The site on the ribosomal silencing factor RsfS poses a mixed chemical problem. Its strands, loops and helical residues present aromatic and aliphatic side chains next to charged groups and exposed backbone, so a binder has to cover greasy surface without leaving polar atoms buried and unpaired.

Target sequence: MAKKPNEEARIFSLAAAKIAQETHCADVVVLDLQGMSPATDFFVVATGTSNRQMRTVCDEVSQVAREQGFQKYGRAGYEEAKWILLDFVDVVFHVFDEEARAYYDLENLWPDAEQLDVPPHTEPEMPDSEDQSD

The starting design, a 73-residue minibinder, meets this site with two helices and the loop between them: RIEEARRQMEELVEFLREVGEEIVAGAEDEEGGEEADQAFKERLAALFDNFIQMAQVNFANFVVRVRAAEANN

Predicted starting complex, target first:
Amino acid sequence: MAKKPNEEARIFSLAAAKIAQETHCADVVVLDLQGMSPATDFFVVATGTSNRQMRTVCDEVSQVAREQGFQKYGRAGYEEAKWILLDFVDVVFHVFDEEARAYYDLENLWPDAEQLDVPPHTEPEMPDSEDQSD
Amino acid sequence: RIEEARRQMEELVEFLREVGEEIVAGAEDEEGGEEADQAFKERLAALFDNFIQMAQVNFANFVVRVRAAEANN
């Protein structure tokens, strides 16, 4: 029998991905590894553009994890901020700088894993007014 | 083809081992700022072993696909 889907971890993974998008990380992906990896159920992967942004998104994800009952087991790489890993056991959150993301293409290690649909970053109201000089 | 893919896979495996050792050495506990306990370091090592295993599995699958395509001639 297959294990029951881990719906709580799936919900948290999508919340973490949304935080990464709202913090302006690029290339945010959620991988469903259930049944494919013995180590975890989901990866969330994001690319940051500065060390401060990368640490900020990790702190915010950790806060939401606490609110949703996902205890952080540990973290690695936080100070150097080239590849920060937050381990929530059933979910592992990864944020890379741009160079590391291109080099360590983690989602390509599981080419057959389902990538969950992460809602796109929504701009607050505003299209630019068309400013046509007529 | 297969020979270049094997070299690329072996290079990736070596990099994952080296990076994994560095990440484990820098691991922190839940709150950060303190050295991670042994259980977390072992979990990180297992995670990187899984990365390495997947690199090897992906190469093996590529070989099967290439040989199947050639046999389909």

All structures and binding effects here come from computation, and experiments might show something different. Each step compares a variant with the parent, the best design so far. Mutations are always in the binder, and target residues are identified as such.

## Step 1: G32W + R43V + L47V

Loop residue G32 grazes target R75. On helix 2, L47 rests against target A39, while R43 forms a salt bridge with target D87 and hydrogen bonds to the target backbone at A39 and V89. The three mutations are predicted to impair binding severely, and the variant cannot be placed reliably. Valine cannot supply arginine's polar bonds, a plausible cause, though the mutations are not separated.

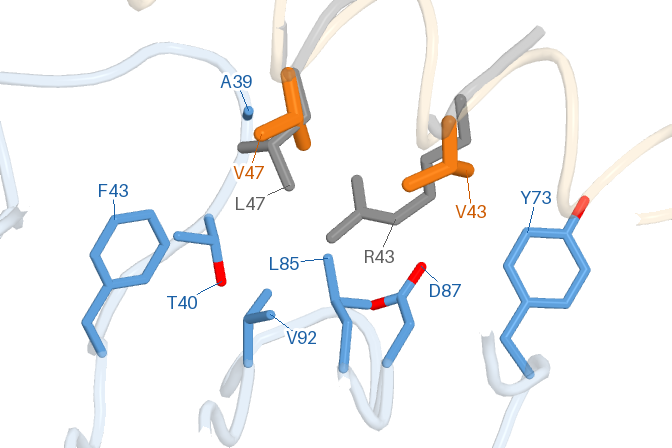
R43V + L47V overlaid on the parent's pose near target A39 and D87, with old side chains gray, new ones orange and target residues blue. The close-ups each come from a single predicted structure, whose polar contacts are dashed; a bond that most other predictions lack is treated as absent in the text.

## Step 2: A55N

A55, on helix 2, lightly brushes target L109. Asparagine here is predicted to impair binding. No dependable pose emerges, but a larger, polar side chain may fit poorly beside that leucine.

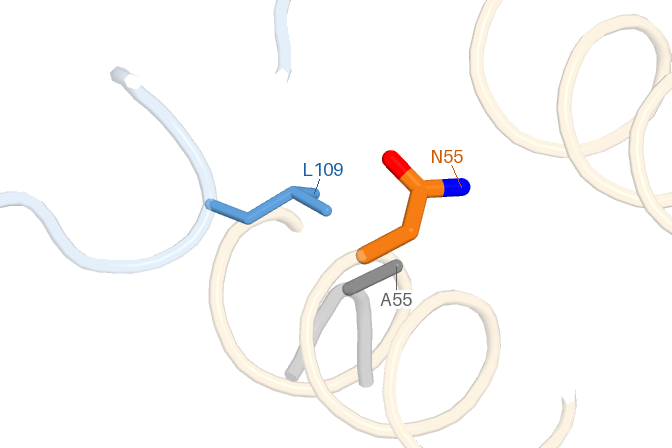
A55N beside target L109.

## Step 3: I23L + A39V + F40Y

I23 on helix 1 contacts target W83. On helix 2, binder A39 skims target Y73, and F40 lies across target Y73, G74, R75 and D87. The combination is predicted to impair binding. Its bound arrangement is uncertain, so contacts cannot show which mutation is responsible.

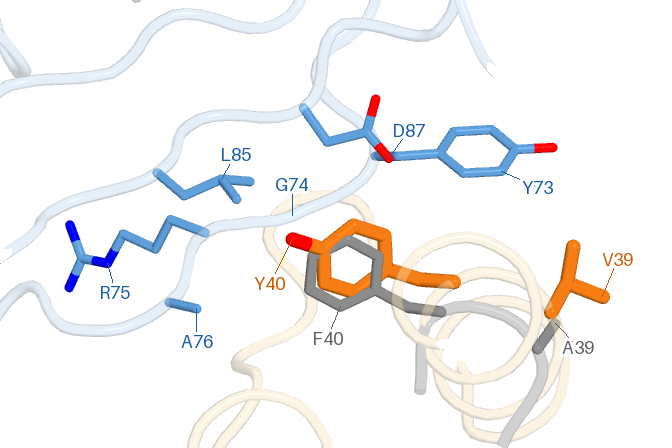
A39V + F40Y near target Y73, R75 and D87.

## Step 4: E30D

In the loop, E30 hydrogen bonds to target Q71 and leans on target K72, with which it shares a backbone hydrogen bond. Shortening it is predicted to leave binding about the same, and the parent is kept. D30 retains the target K72 contacts but loses the other bond, which therefore seems dispensable.

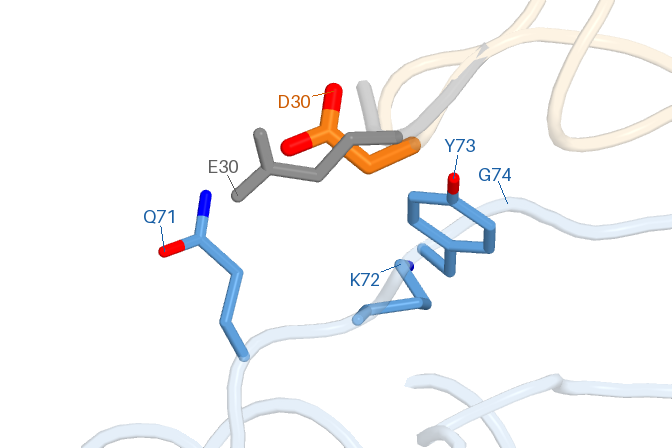
E30D with target Q71 and K72.

## Step 5: F15R

F15, on helix 1, sits against target Y103. Arginine is predicted to improve binding, and this variant becomes the parent. R15 contacts both Y103 and Y104 of the target, while E30 loses its bond to target Q71. A long, cationic side chain can lie along aromatic faces, which probably suits this tyrosine pair.

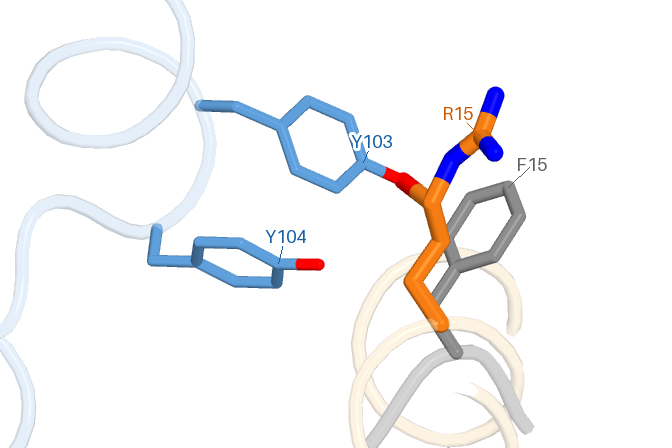
F15R with target Y103 and Y104.

## Step 6: R43N

R43 pairs with target D87, lies against target Y73 and bonds to the target backbone at A39 and V89. The mutation is predicted to impair binding. N43 still touches target Y73 and hydrogen bonds to target D87, but the salt bridge and backbone bonds disappear, suggesting that arginine's charge and reach matter.

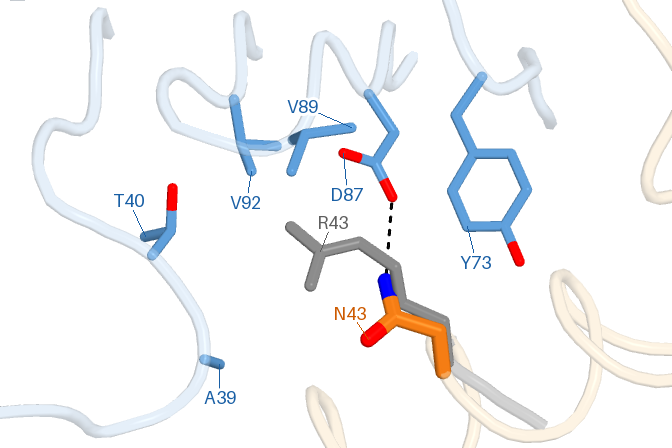
R43N among target A39, Y73, D87 and V89.

## Step 7: F48V

The ring of F48, on helix 2, meets target W83. Replacing it with valine is predicted to impair binding. The pose is unresolved, although a short, branched side chain would probably cover less of the tryptophan.

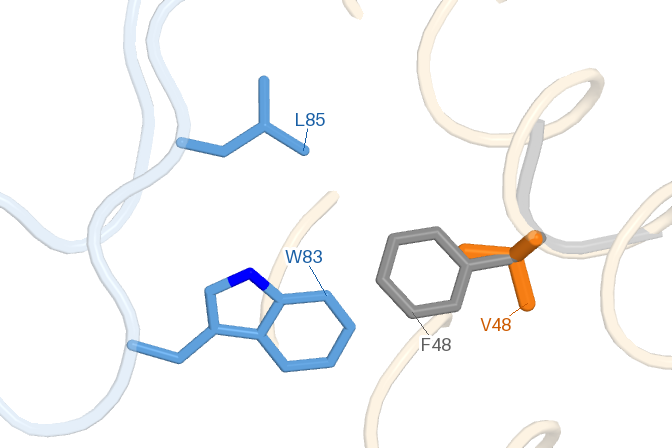
F48V near target W83 and L85.

## Step 8: I23L

This mutation now appears alone, at a position that contacts target W83. It is predicted to improve binding and is carried forward. L23 reaches target A76 as well as W83, and binder L16 also settles against that tryptophan. Moving the branch point likely gives a closer fit, a benefit that the combination in step 3 does not reveal.

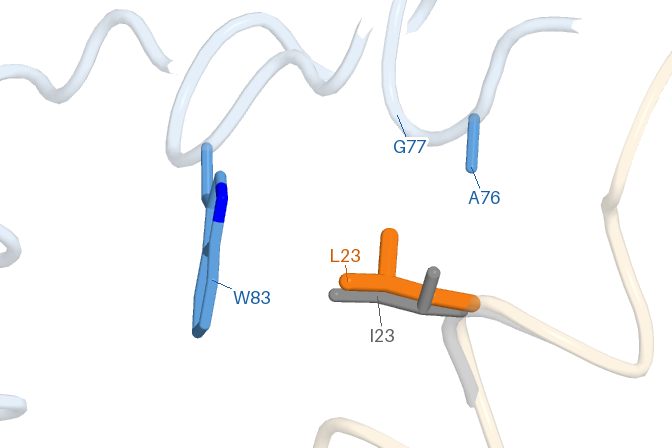
I23L with target A76 and W83.

## Step 9: F48I

Isoleucine replaces the phenylalanine lying against target W83. Like valine, it is predicted to impair binding. I48 hardly reaches the tryptophan, and R15 loses contact with target Y104. Both substitutions suggest that hydrophobicity alone cannot replace the ring's size and flat shape.

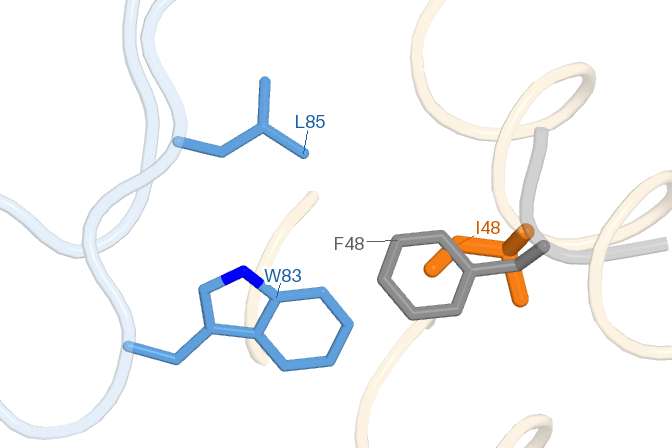
F48I near target W83 and L85.

## Step 10: L23V + F40E + N58Y

L23 touches target A76 and W83, and F40 covers target Y73 to R75 and D87. N58, on helix 2, bonds to the target backbone at N108 and L109 and meets target P111. Together the mutations are predicted to impair binding greatly, leaving no trustworthy pose. Reduced packing, a carboxylate beside target D87 and lost backbone bonds could each contribute.

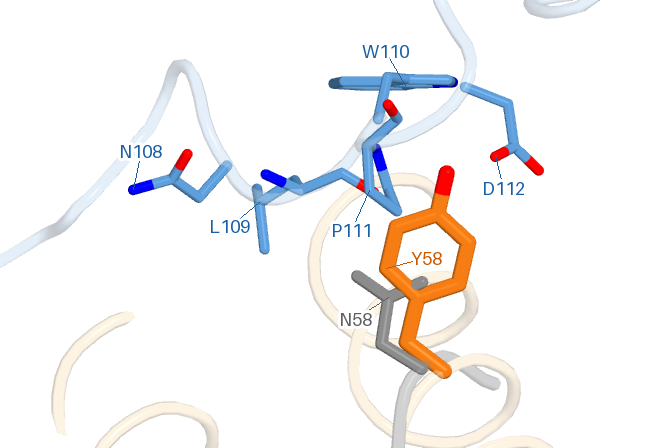
N58Y overlaid on the parent's pose near target N108, L109 and P111.

## Step 11: R15D + L16Y + E28I

R15 spans target Y103 and Y104 and bonds to the former's backbone. L16 touches target W83, and loop residue E28 holds target R75 through a salt bridge and a backbone bond. This set is predicted to impair binding. Y16 adds contacts with target Y104, L106 and L109, but D15 reaches only target Y103. I28 keeps just the backbone bond, while E30 takes up a salt bridge with target R75. The losses may outweigh the extra packing.

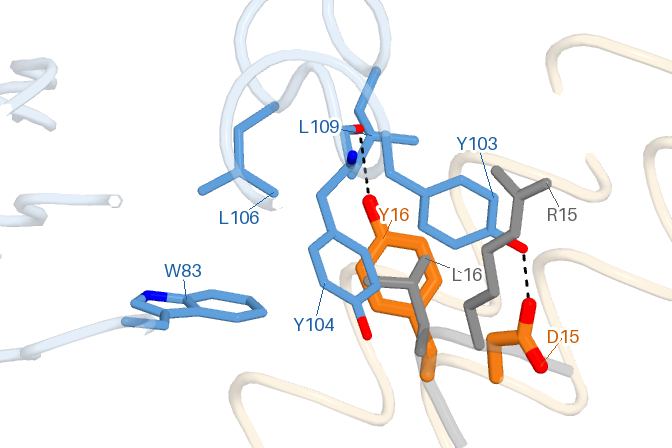
R15D + L16Y near target W83, Y103 and Y104.

## Step 12: R15M + D37L + L47W

R15 engages the target's tyrosine pair, D37 on helix 2 has no steady partner, and L47 now contacts target F43. The mutations are predicted to impair binding sharply. With no reliable pose, crowding by W47 and loss of the R15 hydrogen bond remain only possible explanations.

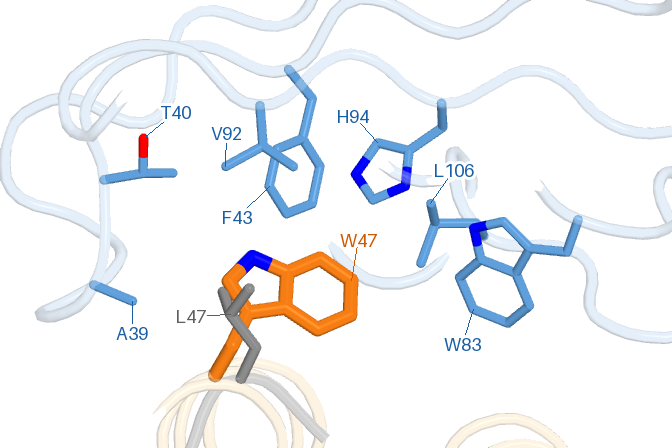
L47W overlaid on the parent's pose near target F43, V92 and H94.

## Step 13: V19W

V19, on helix 1, nestles against target W83 and Y104. Tryptophan is predicted to impair binding strongly. W19 keeps both neighbors and L16 gains target Y104, but L23 loses target W83 and R15 loses its backbone bond to target Y103. The bulky ring probably displaces the surrounding contacts.

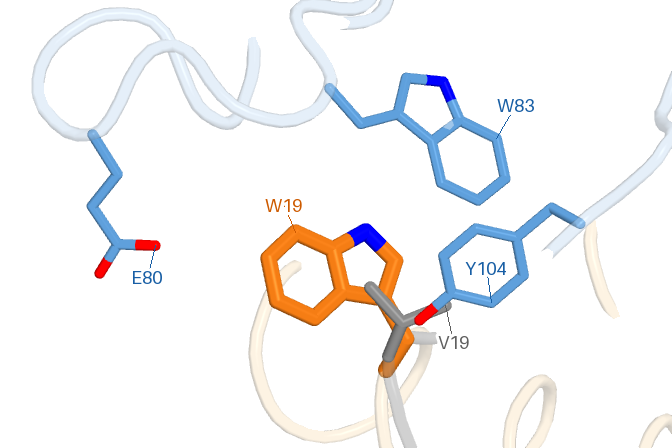
V19W with target W83 and Y104.

## Step 14: D29G + F40Y + N50E

Loop residue D29 only brushes target Y73 to R75, while F40 covers that stretch and target D87. N50, on helix 2, hydrogen bonds to target S37. The set is predicted to improve binding substantially, and all three mutations enter the parent.

Y40 keeps the ring contacts and adds a hydrogen bond to target D87. E50 retains its bond and lies against target S37, P38 and W110. G29 makes little contact, but its flexibility may permit the new backbone bond between E30 and target Y73. Binder L44 loses contact with target L85. No mutation can be credited alone, especially as F40Y also belongs to the unfavorable set in step 3.

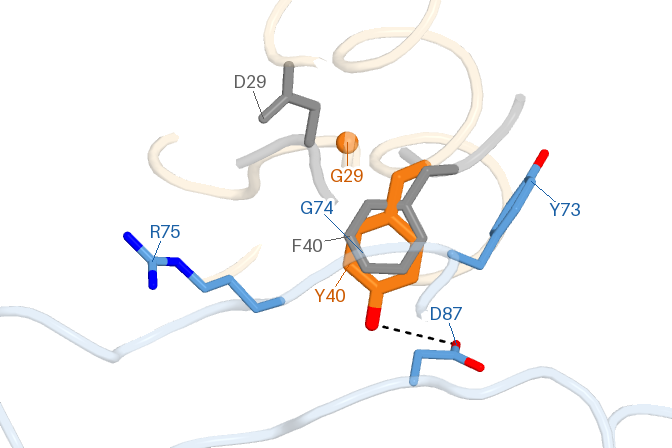
D29G + F40Y with target Y73, G74, R75 and D87.

## Step 15: E28V + L47E + F51H

E28 pairs with target R75, and L47 loosely borders target A39, F43 and L85. F51, on helix 2, sits among target F43, W83, L106, L109 and W110. These changes are predicted to impair binding severely. The variant has no clear pose; likely costs include a lost salt bridge and two polar groups in hydrophobic surroundings.

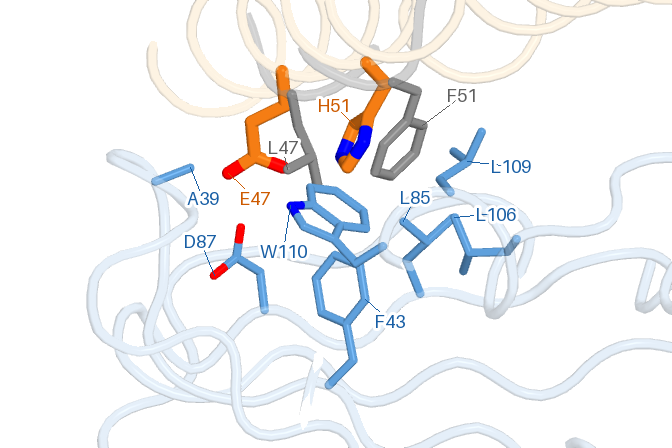
L47E + F51H overlaid on the parent's pose near target F43, L109 and W110.

## Step 16: L47M

L47 makes only glancing contact with target A39, F43 and L85. Methionine is predicted to leave binding essentially unchanged and is not adopted. M47 grazes target F43, D87 and V92, apparently exchanging one loose hydrophobic fit for another.

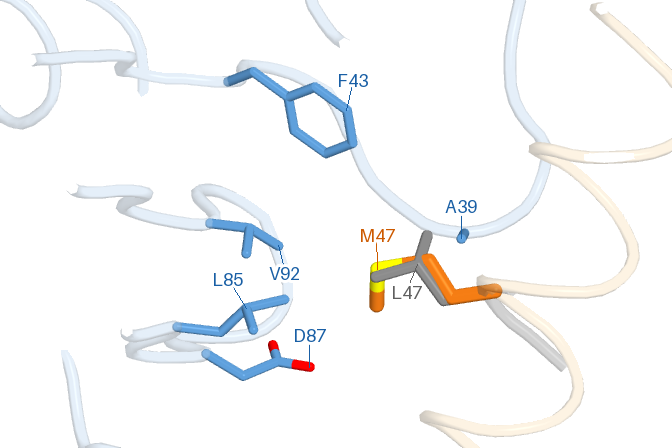
L47M near target F43, D87 and V92.

## Step 17: E30R

E30 rests on target K72 and bonds backbone to backbone with target Y73. Reversing its charge is predicted to make little difference to binding, so the parent stays. R30 preserves the bond and leans on target Y73 instead, suggesting that the main chain matters more here than the side chain.

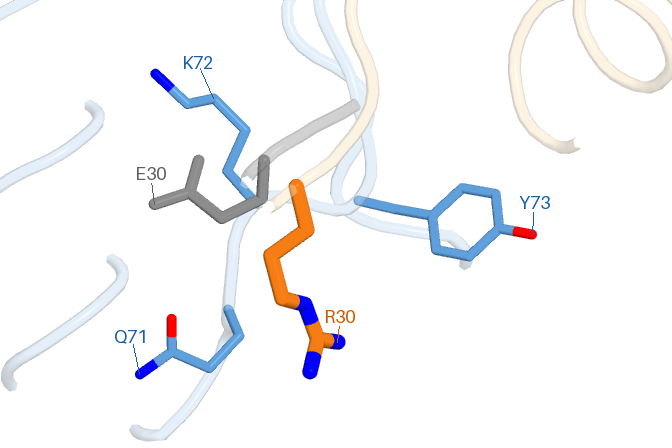
E30R with target K72 and Y73.

## What the predictions favor

The best design is the step 14 variant, which carries F15R + I23L + D29G + F40Y + N50E and is predicted to bind far better than the start.

Final sequence: RIEEARRQMEELVERLREVGEELVAGAEGEEGGEEADQAYKERLAALFDEFIQMAQVNFANFVVRVRAAEANN

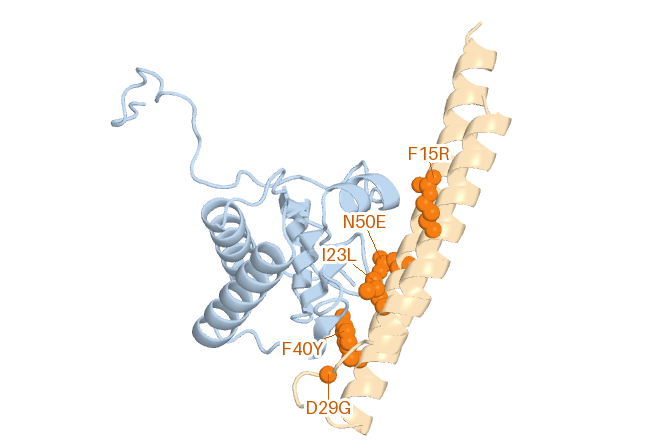
The final complex, with the target pale blue, the binder pale orange and side chains that differ from the start as orange spheres.

The predictions favor closely fitted hydrophobic cover for target W83, supplied by L16, a small V19, L23 and the rings of F48 and F51. F51 and M54 extend this cover to target L109 and W110, while R15 spans target Y103 and Y104.

On the polar side, they favor a long, positive R43 at target D87. Y40, E50 and a flexible G29 are supported as a group. E28 pairs with target R75 and N58 bonds to the target backbone, though neither is tested alone. Position 30 tolerates either charge, and position 47 accepts leucine or methionine.

The predictions disfavor great bulk at binder position 19, smaller branched residues at 48, and asparagine at 43 or 55. Combined mutations also argue, less directly, against acids at 15, 40 or 47, tryptophan at 47 and a polar ring at 51.